Mutating a minibinder against an AAA+ ATPase domain-containing protein

The target was an AAA+ ATPase domain-containing protein.

Target sequence: MNKKLSAMAAQYGGLTITESKCPNCRDFLYVWKAKNQDGTDRCGPTCINKSCGYREMVSKNQKQAILKANEARKKDAINRMLNSSMVTNDDIWTFNFDNYKTIDAETFQAKQMAQEWATKIVDGSTIHAVITGRPGSGKTHLGAAVIQEVMKKSNYKISSSFISYRELLEQLKFAMNDPEARKAITGSLMAEIKKTDFVVIDDLGAELGRMEENNQATSYDVDVLTSLTEARVSKATIFTTNLSSKQLKHAYGERVFSRVMNGTKGNIAVFKNTEDKRRNPV

Starting minibinder: SLFQRIEKEVNKILDKVDLKFDDTDEMIKMHVKLKKKIKRTFSKADYYIAVFIFKREYYKPTKAANS

Computed backbone of the complex, before any changes:
């Protein structure tokens, strides 16, 4: 092939010749004339000899390297999620938007809202949201589904965890009663929840038992929730609860209620009329 | 110590299982299975320490070469 004619054709195509030669065919390698915004070359040195095959091999190797890095990031992100989560019902790892049952207008609208929250979280928005309503309405399912969507759509770059609030409190209280456990465990529990990009805090109020006239959280339980909400002002958080706004205010006090409910800016999904999905299997 | 005793028992459970996974669905399923075994094996007093050790030992991050 006439190398001078090939070099001229490449320059008209937006490529510039380099001093380097292809290790396969020994023709000169080319780089793209235009550079990235940061001043780096848009491509590495490229062989333009179509019969050589070196360009195709390099492209294939780059694609395979990207796939391996993506798979490793996915495995690491899911392991981090499993390690940082506090879950009583491990079925939540199977929950996604595709298997969420939309049995009425409320469930359909709540699914749409939760999908919008997931999109905004992926785009970098700080979403503070609440899902409230009667037991069995699908609140936990939606919270878990948002995690799955956020992790998938961010290509596993957004760290996420699912926290049963009752389990968190039990683990913290256990650690207070055992100095060795405190040293090994408590030093990381609250810090992990505070630093995680996206957290679902599930089932606020479950630790209070029956909703009778004495349903107030202890000062310790209020302090835990206060610490979490203060540290997560700039981080995406979804709460689920069976408690009404009035019950939340009574149980946790005005300050915590305001941080959980008033900070949502309208990101509240409410189940008032939805039948218990566990009673009416399809 | 209590922690070291529990750690030894957790590692005996983990040593019986291949912790190399082809995909993340297998990783999650094994995590759930082993967590259930931890719950059956340990008393309530030991459970939270056992789960903590289990989570730490269950998966080693994949190290990628940096250029």
């Amino acid at each position: 092939m006439n190398k001078k004619l090939s070099a001229m054709a490449a320059q008209y195509g937006g490529l510039t010749i380099t001093e380097s030669k292809c290790p396969n065919c020994r023709d000169f390698l080319y780089v793209w004339k235009a550079k990235n915004q940061d001043g780096t070359d848009r491509c590495g040195p490229t062989c333009i000899n179509k019969s050589c095959g070196y360009r195709e091999m390099v492209s294939k190797n780059q694609k395979q390297a990207i796939l391996k890095a993506n798979e490793a990031r996915k495995k690491d992100a899911i392991n981090r999620m499993l390690n940082s989560s506090m879950v009583t019902n491990d079925d939540i790892w199977t929950f996604n938007f595709d298997n969420y049952k939309t049995i009425d207008a409320e469930t359909f609208q709540a699914k749409q809202m939760a999908q919008e929250w997931a999109t905004k979280i992926v785009d970098g928005s700080t979403i503070h949201a609440v899902i409230t309503g009667r037991p069995g309405s699908g609140k936990t399912h939606l919270g878990a589904a948002v995690i799955q969507e956020v992790m998938k759509k961010s290509n596993y770059k957004i760290s996420s965890s699912f926290i049963s609030y009752r389990e968190l409190l039990e683990q913290l209280k256990f650690a207070m009663n055992d100095p060795e456990a405190r040293k090994a465990i408590t030093g990381s529990l609250m810090a992990e929840i505070k630093k995680t990009d996206f957290v679902v805090i599930d089932d606020l109020g479950a630790e209070l038992g029956r909703m009778e006239e004495n349903n107030q959280a202890t000062s310790y339980d209020v302090d835990v929730l206060t610490s979490l909400t203060e540290a997560r002002v700039s981080k995406a958080t979804i709460f689920t609860t069976n408690l009404s706004s009035k019950q939340l205010k009574h149980a946790y006090g005005e300050r915590v209620f305001s941080r959980v409910m008033n900070g949502t800016k309208g990101n509240i999904a409410v189940f008032k009329n939805t039948e218990d999905k566990r009673r009416n299997p399809v | 110590s209590l922690f070291q005793r529990i750690e030894k028992e957790v590692n005996k459970i983990l040593d019986k299982v291949d912790l190399k996974f082809d995909d993340t669905d297998e990783m999650i399923k094994m995590h759930v299975k082993l967590k259930k075994k931890i719950k059956r094996t340990f008393s309530k007093a030991d459970y939270y320490i056992a789960v903590f050790i289990f989570k730490r030992e269950y998966y080693k991050p994949t190290k990628a070469a940096n250029s």

Nothing here was measured in the laboratory: all structures and binding effects were predicted by computation.

1. The first mutant combined Lys44Glu and Ala45Glu in the binder's third helix. Lys44 had no lasting contact with the target, and Ala45 only grazed target Phe174. Taken together, the mutations appeared binding-neutral in the prediction, so the starting design remained the current lead. Both glutamates rested against Phe174, while binder Tyr48 traded its hydrogen bond to target Glu170 for one from its own backbone to target Gln171. The added contacts brought no evident benefit, perhaps because glutamate is a poor partner for an aromatic face.

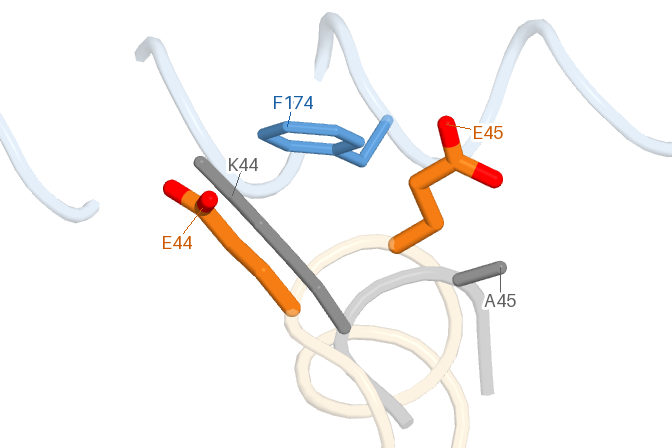
Ala45Glu and Lys44Glu beside target Phe174, with old side chains in gray, new ones in orange and target residues in blue. Here and below, any dashes link polar atoms that lie close in one sampled model; the text counts only contacts that most of the models share.

2. Next came Phe3Tyr in the first helix and Thr62Ala in the third, where neither original residue touched the target consistently. Against the target, the pair made for an essentially unchanged binder in the model and was not kept. Tyr3 lay against target Glu180, Ala181 and Ala184, and binder Leu2 reached target Asp178, while Ala62 made no regular contact. Tyrosine retains an aromatic ring, which may explain why it was accommodated.

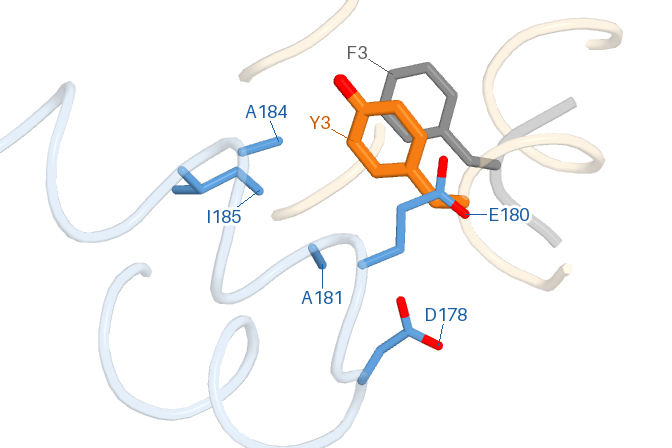
Phe3Tyr with target Asp178, Glu180, Ala181, Ala184 and Ile185.

3. This mutant carried Met27Ala and Tyr48Asp. Met27, in the second helix, had rested on target Lys75, Ile78 and Asn79. Tyr48, in the third, had hydrogen-bonded to target Glu167 and Glu170 and lain against Glu170, Gln171 and Phe174. With these mutations, the binder's predicted hold loosened greatly, and the mutant was discarded. The complex could not be modelled reliably, so new contacts could not be assigned. Removing two large side chains and bringing a negative charge near two glutamates were both plausible causes.

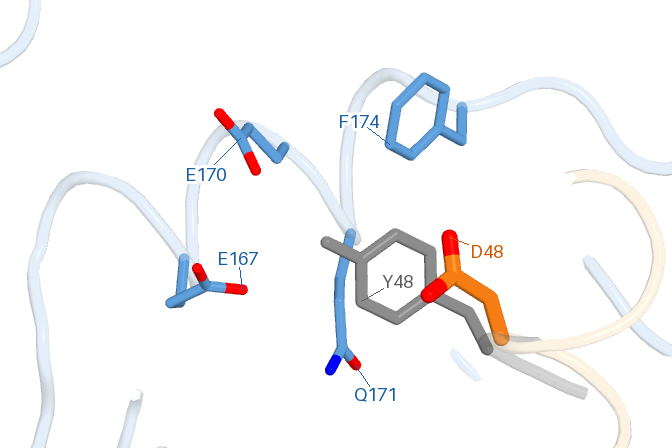
Tyr48Asp with target Glu167, Glu170, Gln171 and Phe174.

4. Ser1Asn was paired with Lys55Tyr. Ser1, at the chain's tip, had no stable contact, whereas Lys55, in the third helix, leaned on target Asn83 and hydrogen-bonded to the backbone of target Ser85. Predicted affinity fell sharply, and the current lead stood. Asn1 gained a hydrogen bond to target Glu180. Tyr55 stayed against Asn83 and bonded to it through its own backbone, but the link to Ser85 vanished, as did binder Tyr48's bond to target Glu167. A rigid ring may have fitted poorly where a slender lysine had reached the target loop, though Ser1Asn could have contributed.

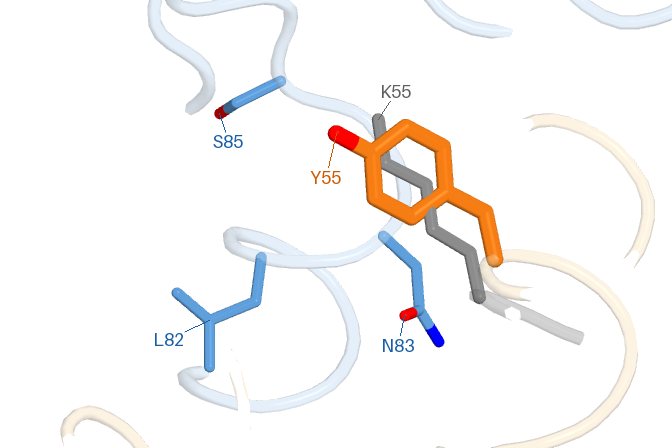
Lys55Tyr with target Leu82, Asn83 and Ser85.

5. Asp22Asn changed a loop residue that brushed target Glu71 and Lys75, and Tyr48Phe removed the hydroxyl that bonded to target Glu167 and Glu170. The model suggested that the pair had little effect on recognition of the target, and it was not adopted. Asn22 remained peripheral. Phe48 lost both hydrogen bonds but still lay against target Glu170, Gln171 and Phe174, implying that the ring mattered more than the hydroxyl.

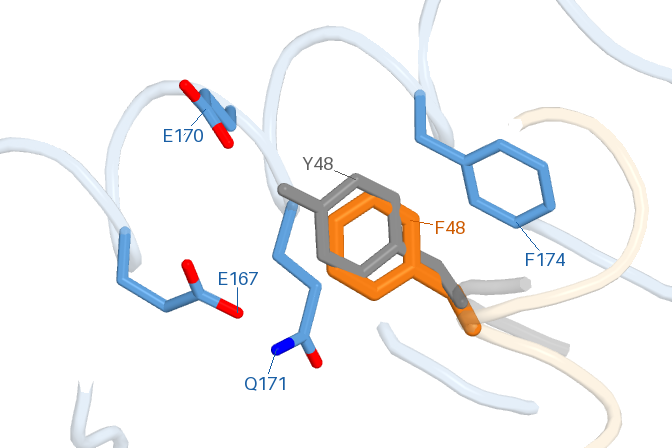
Tyr48Phe with target Glu167, Glu170, Gln171 and Phe174.

6. Met27Tyr and Lys55Gln replaced the methionine lying on target Lys75, Ile78 and Asn79 and the lysine reaching target Asn83 and Ser85. When assessed, the mutant was predicted to underperform the current lead and was dropped. Tyr27 hydrogen-bonded to Asn79 and touched target Leu82, but gave up methionine's packing. Gln55 hydrogen-bonded to the backbones of both Asn83 and Ser85. The extra polar bonds may not have repaid the loss of a flexible hydrophobic side chain at 27 or a positive charge at 55.

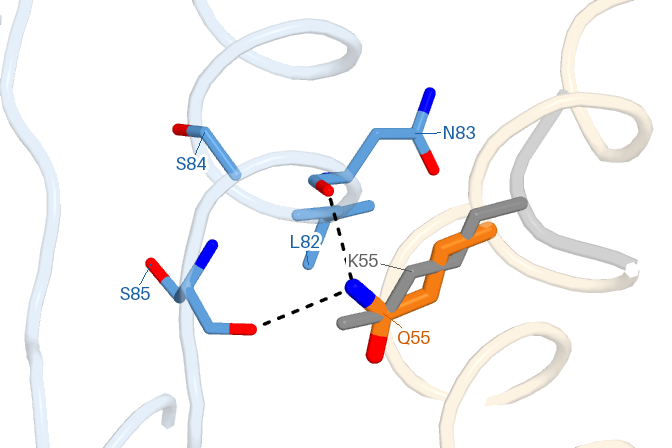
Lys55Gln with target Leu82, Asn83, Ser84 and Ser85.

7. Ser43Pro altered the loop before the third helix, where the serine had no regular target contact. It came with Tyr58Phe, whose tyrosine only skimmed target Asn79. Taken together, the mutations appeared to favor binding in the prediction, and both were carried forward in a new current lead. Pro43 remained clear of the target and Phe58 still skimmed Asn79, so contacts did not explain the gain. A stiffer loop or better packing within the binder was possible.

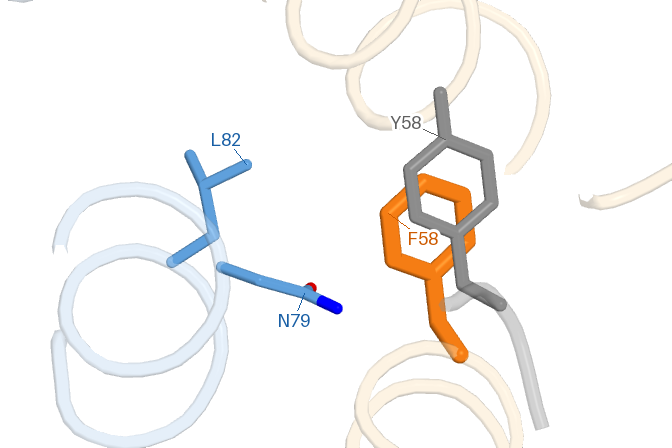
Tyr58Phe with target Asn79 and Leu82.

8. Lys44Glu returned, now with Val51Asn, also in the third helix. In the current lead, Lys44 grazed target Phe174 and Val51 had no persistent contact. Against the target, these made for a binder of about the same predicted strength, and neither was retained. Glu44 lost touch with the target, and Asn51 just reached target Gln171. Binder Gln4 gained contact with target Glu180, while binder Tyr48 lost its bond to target Glu167. Both mutated positions seemed peripheral enough to tolerate these changes.

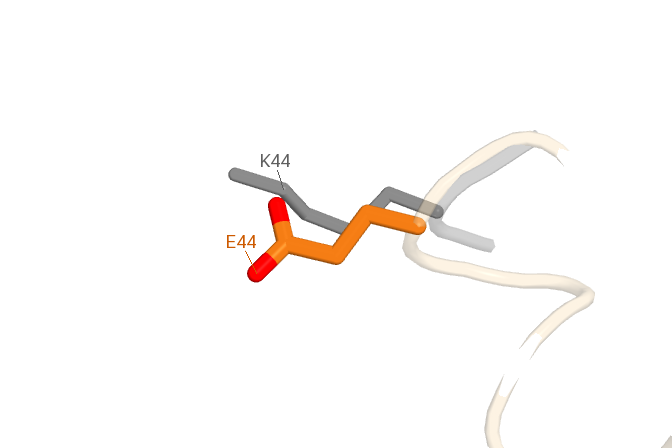
Lys44Glu, with no target residue near enough to be drawn.

9. Tyr48Arg and Tyr59Asn replaced two rings on the third helix. Tyr48 had lain against target Glu170, Gln171 and Phe174 and bonded to Glu167. Tyr59 had covered target Asn79, Arg80 and Asn83 and bonded to Arg80. With this pair, the modelled hold loosened, and the current lead was kept. Arg48 preserved the packing contacts and formed a salt bridge with Glu167, but the shorter Asn59 touched only Asn79. Lost coverage at 59 was the likelier cause, although arginine may also have been an inadequate substitute for a ring.

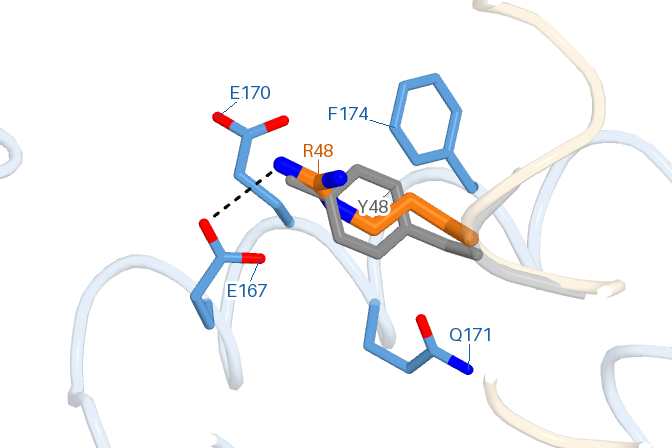
Tyr48Arg with target Glu167, Glu170, Gln171 and Phe174.

10. Ala45Glu was tried with Arg56Glu, both in the third helix. Ala45 lightly touched target Phe174, and Arg56 had no consistent target contact. Affinity was expected to decrease, so the mutant was set aside. The contacts were unchanged and offered no explanation. Since Ala45Glu had been tolerated in mutant 1, suspicion fell on the charge reversal at 56, which might have disturbed the binder itself.

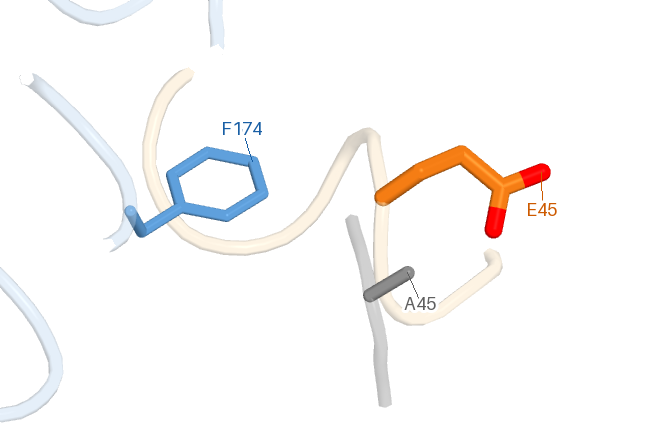
Ala45Glu beside target Phe174.

11. Phe21Trp enlarged a loop residue whose backbone hydrogen-bonded to target Lys75, and Phe58Val shrank one that skimmed target Asn79. The model suggested that the pair severely hindered recognition, and it was rejected. Trp21 kept the backbone bond, and Val58 lost only a faint contact. Such small interface changes could not account for the drop. Altered packing within the binder might have, but either mutation could have been responsible.

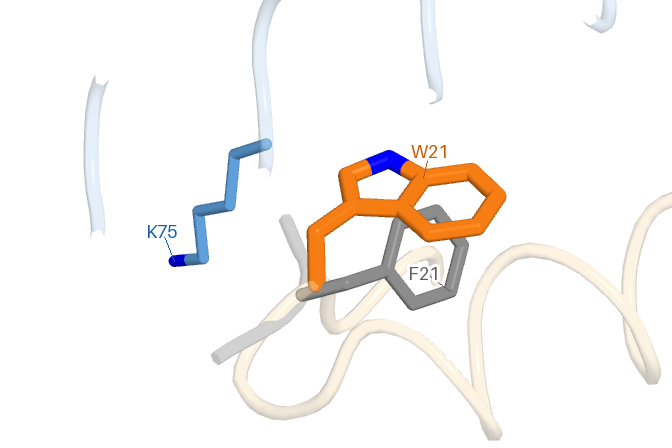
Phe21Trp beside target Lys75.

12. Phe3Ser was combined with Lys44Glu. In the current lead, Phe3 rested on target Glu180 and Ala181, and Lys44 brushed target Phe174. On assessment, the mutant was predicted to fall far short of the current lead and was not kept. Ser3 hydrogen-bonded to Glu180, Glu44 made no regular contact, and the binder shifted on the target. Binder Tyr48, Phe52 and Lys55 lost their links to target Glu167, Ile185 and Ser85, respectively. Lys44Glu had twice been tolerated, as had tyrosine at 3, so losing the ring probably unseated the binder.

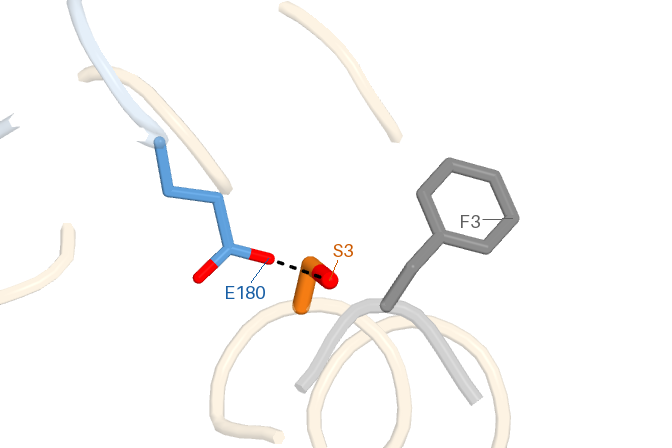
Phe3Ser beside target Glu180, with the old binder superimposed on the new pose.

13. Asp18Asn, in a loop, accompanied Pro61Arg, late in the third helix. Neither original residue had a lasting target contact. Together they appeared to favor binding in the prediction, and both entered the new current lead. Neither new side chain engaged the target, but binder Met27 gained contact with target Leu82 and binder Thr62 with target Asn79, while binder Tyr48 lost its bond to target Glu167. Proline disrupts helices, so its removal may have steadied this stretch, though the two mutations were never separated.

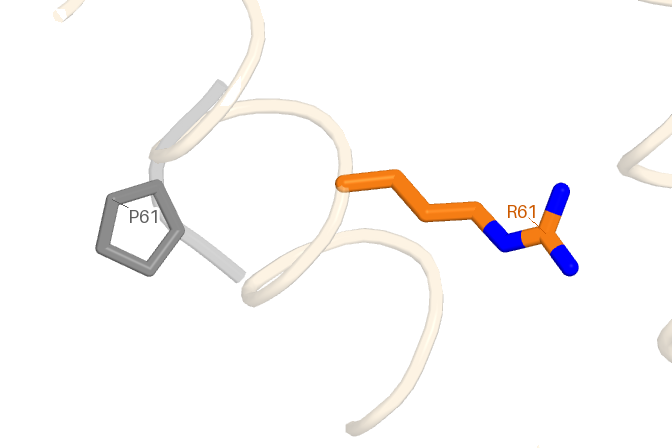
Pro61Arg, with the old binder superimposed on the new pose and no target residue near enough to be drawn.

14. Pro43Ser restored the original loop residue at a position away from the target, and Thr62Ala trimmed a side chain now resting on target Asn79. Against the target, they made for a binder predicted to be much the same, and the current lead stayed. Ala62 only grazed Asn79, and binder Lys44 lost its packing against target Phe174. Neither contact seemed essential. The result also hinted that Tyr58Phe had mattered more than the proline in mutant 7, though the background had since changed.

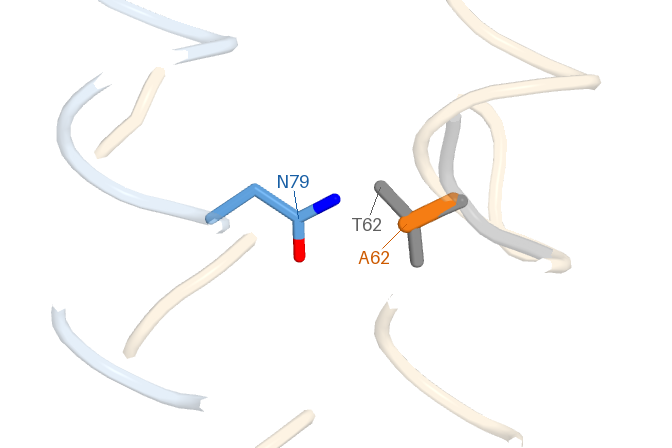
Thr62Ala beside target Asn79.

15. Lys35Arg was paired with Phe52Leu. Lys35, in the second helix, formed a salt bridge with target Asp90 and a hydrogen bond to the backbone of target Val87. Phe52, in the third, sat against target Ala184, Ile185, Ser188 and Leu189. With these mutations, the predicted hold was about unchanged, and they were not carried forward. Arg35 kept only the salt bridge, and Leu52 settled against target Gln171, Ala181 and Ile185. Binder Lys44 gained a salt bridge with target Glu170 amid other small rearrangements. Preserving charge at 35 and hydrophobicity at 52 apparently sufficed.

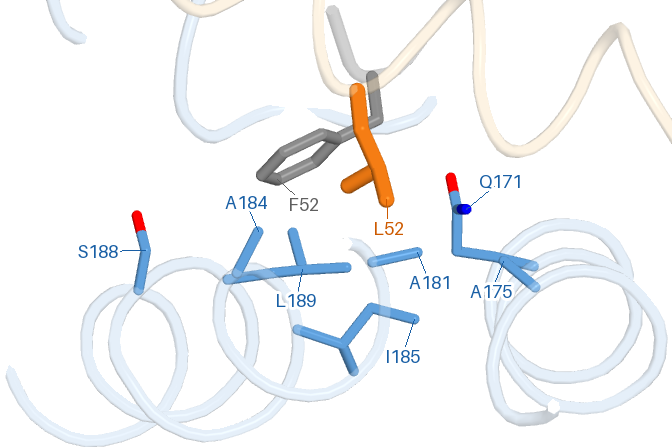
Phe52Leu with target Gln171, Ala181, Ala184, Ile185, Ser188 and Leu189.

16. Tyr59Phe and Lys63Tyr altered the end of the third helix. Tyr59 covered target Asn79, Arg80 and Asn83 and hydrogen-bonded to Arg80, whose positive charge also lay close to that of binder Lys63. Affinity was predicted to stay about where it was, so the current lead stood. Phe59 kept the packing without the bond to Arg80, and Tyr63 brushed target Asp76 and Asn79. The ring again seemed more important than its hydroxyl, and relieving the charge repulsion brought no visible gain.

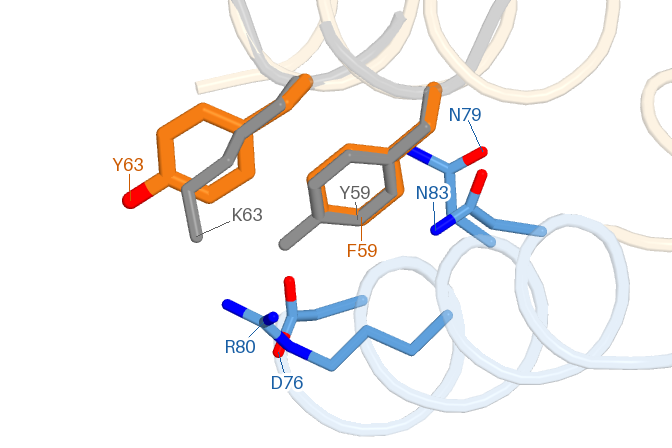
Tyr59Phe and Lys63Tyr with target Asp76, Asn79, Arg80 and Asn83.

The best design overall was mutant 13, carrying Asp18Asn, Ser43Pro, Tyr58Phe and Pro61Arg. It was predicted to bind far better than the starting design, and its interface was modelled with confidence.

Final sequence: SLFQRIEKEVNKILDKVNLKFDDTDEMIKMHVKLKKKIKRTFPKADYYIAVFIFKREFYKRTKAANS

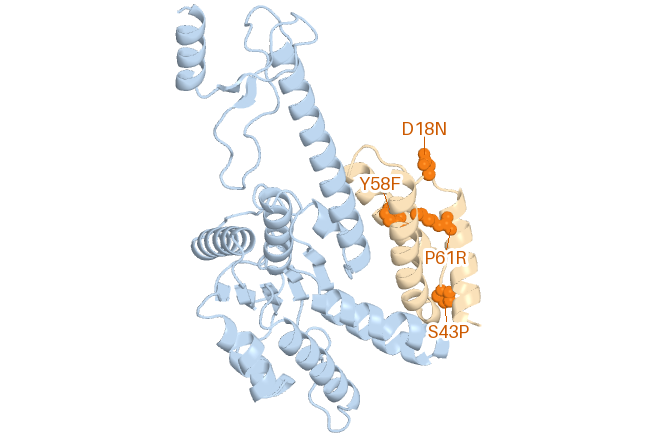
The whole final complex, with the target in pale blue, the binder in pale orange and the side chains that differ from the start as orange spheres.

The predictions favored a binder that covered two regions of this target. On the first, binder Thr24, Met27, Ile28 and His31 lay along the target helix bearing Ile78 and Leu82, with a flexible hydrophobic side chain preferred at 27. Nearby, the predictions supported a positive residue at binder position 35 facing target Asp90, lysine at 55 reaching the target Ser85 backbone, and an aromatic ring at 59 over target Asn79, Arg80 and Asn83. On the second region, they favored a ring at binder position 48 against target Gln171 and Phe174, phenylalanine or leucine at 52 against target Ile185, and a ring at 3 beside target Glu180 and Ala181. Tyrosine hydroxyls at 48 and 59 seemed optional.

The changes to avoid, all inferred from paired mutations, were small or polar replacements for these packing residues, acid at binder positions 48 or 56, tyrosine or glutamine at 55, and Phe21Trp combined with Phe58Val. New hydrogen bonds and salt bridges did not rescue mutants that lost packing. Both predicted gains came from positions with little or no target contact, which favored keeping the interface side chains and refining the loops and helix that supported them.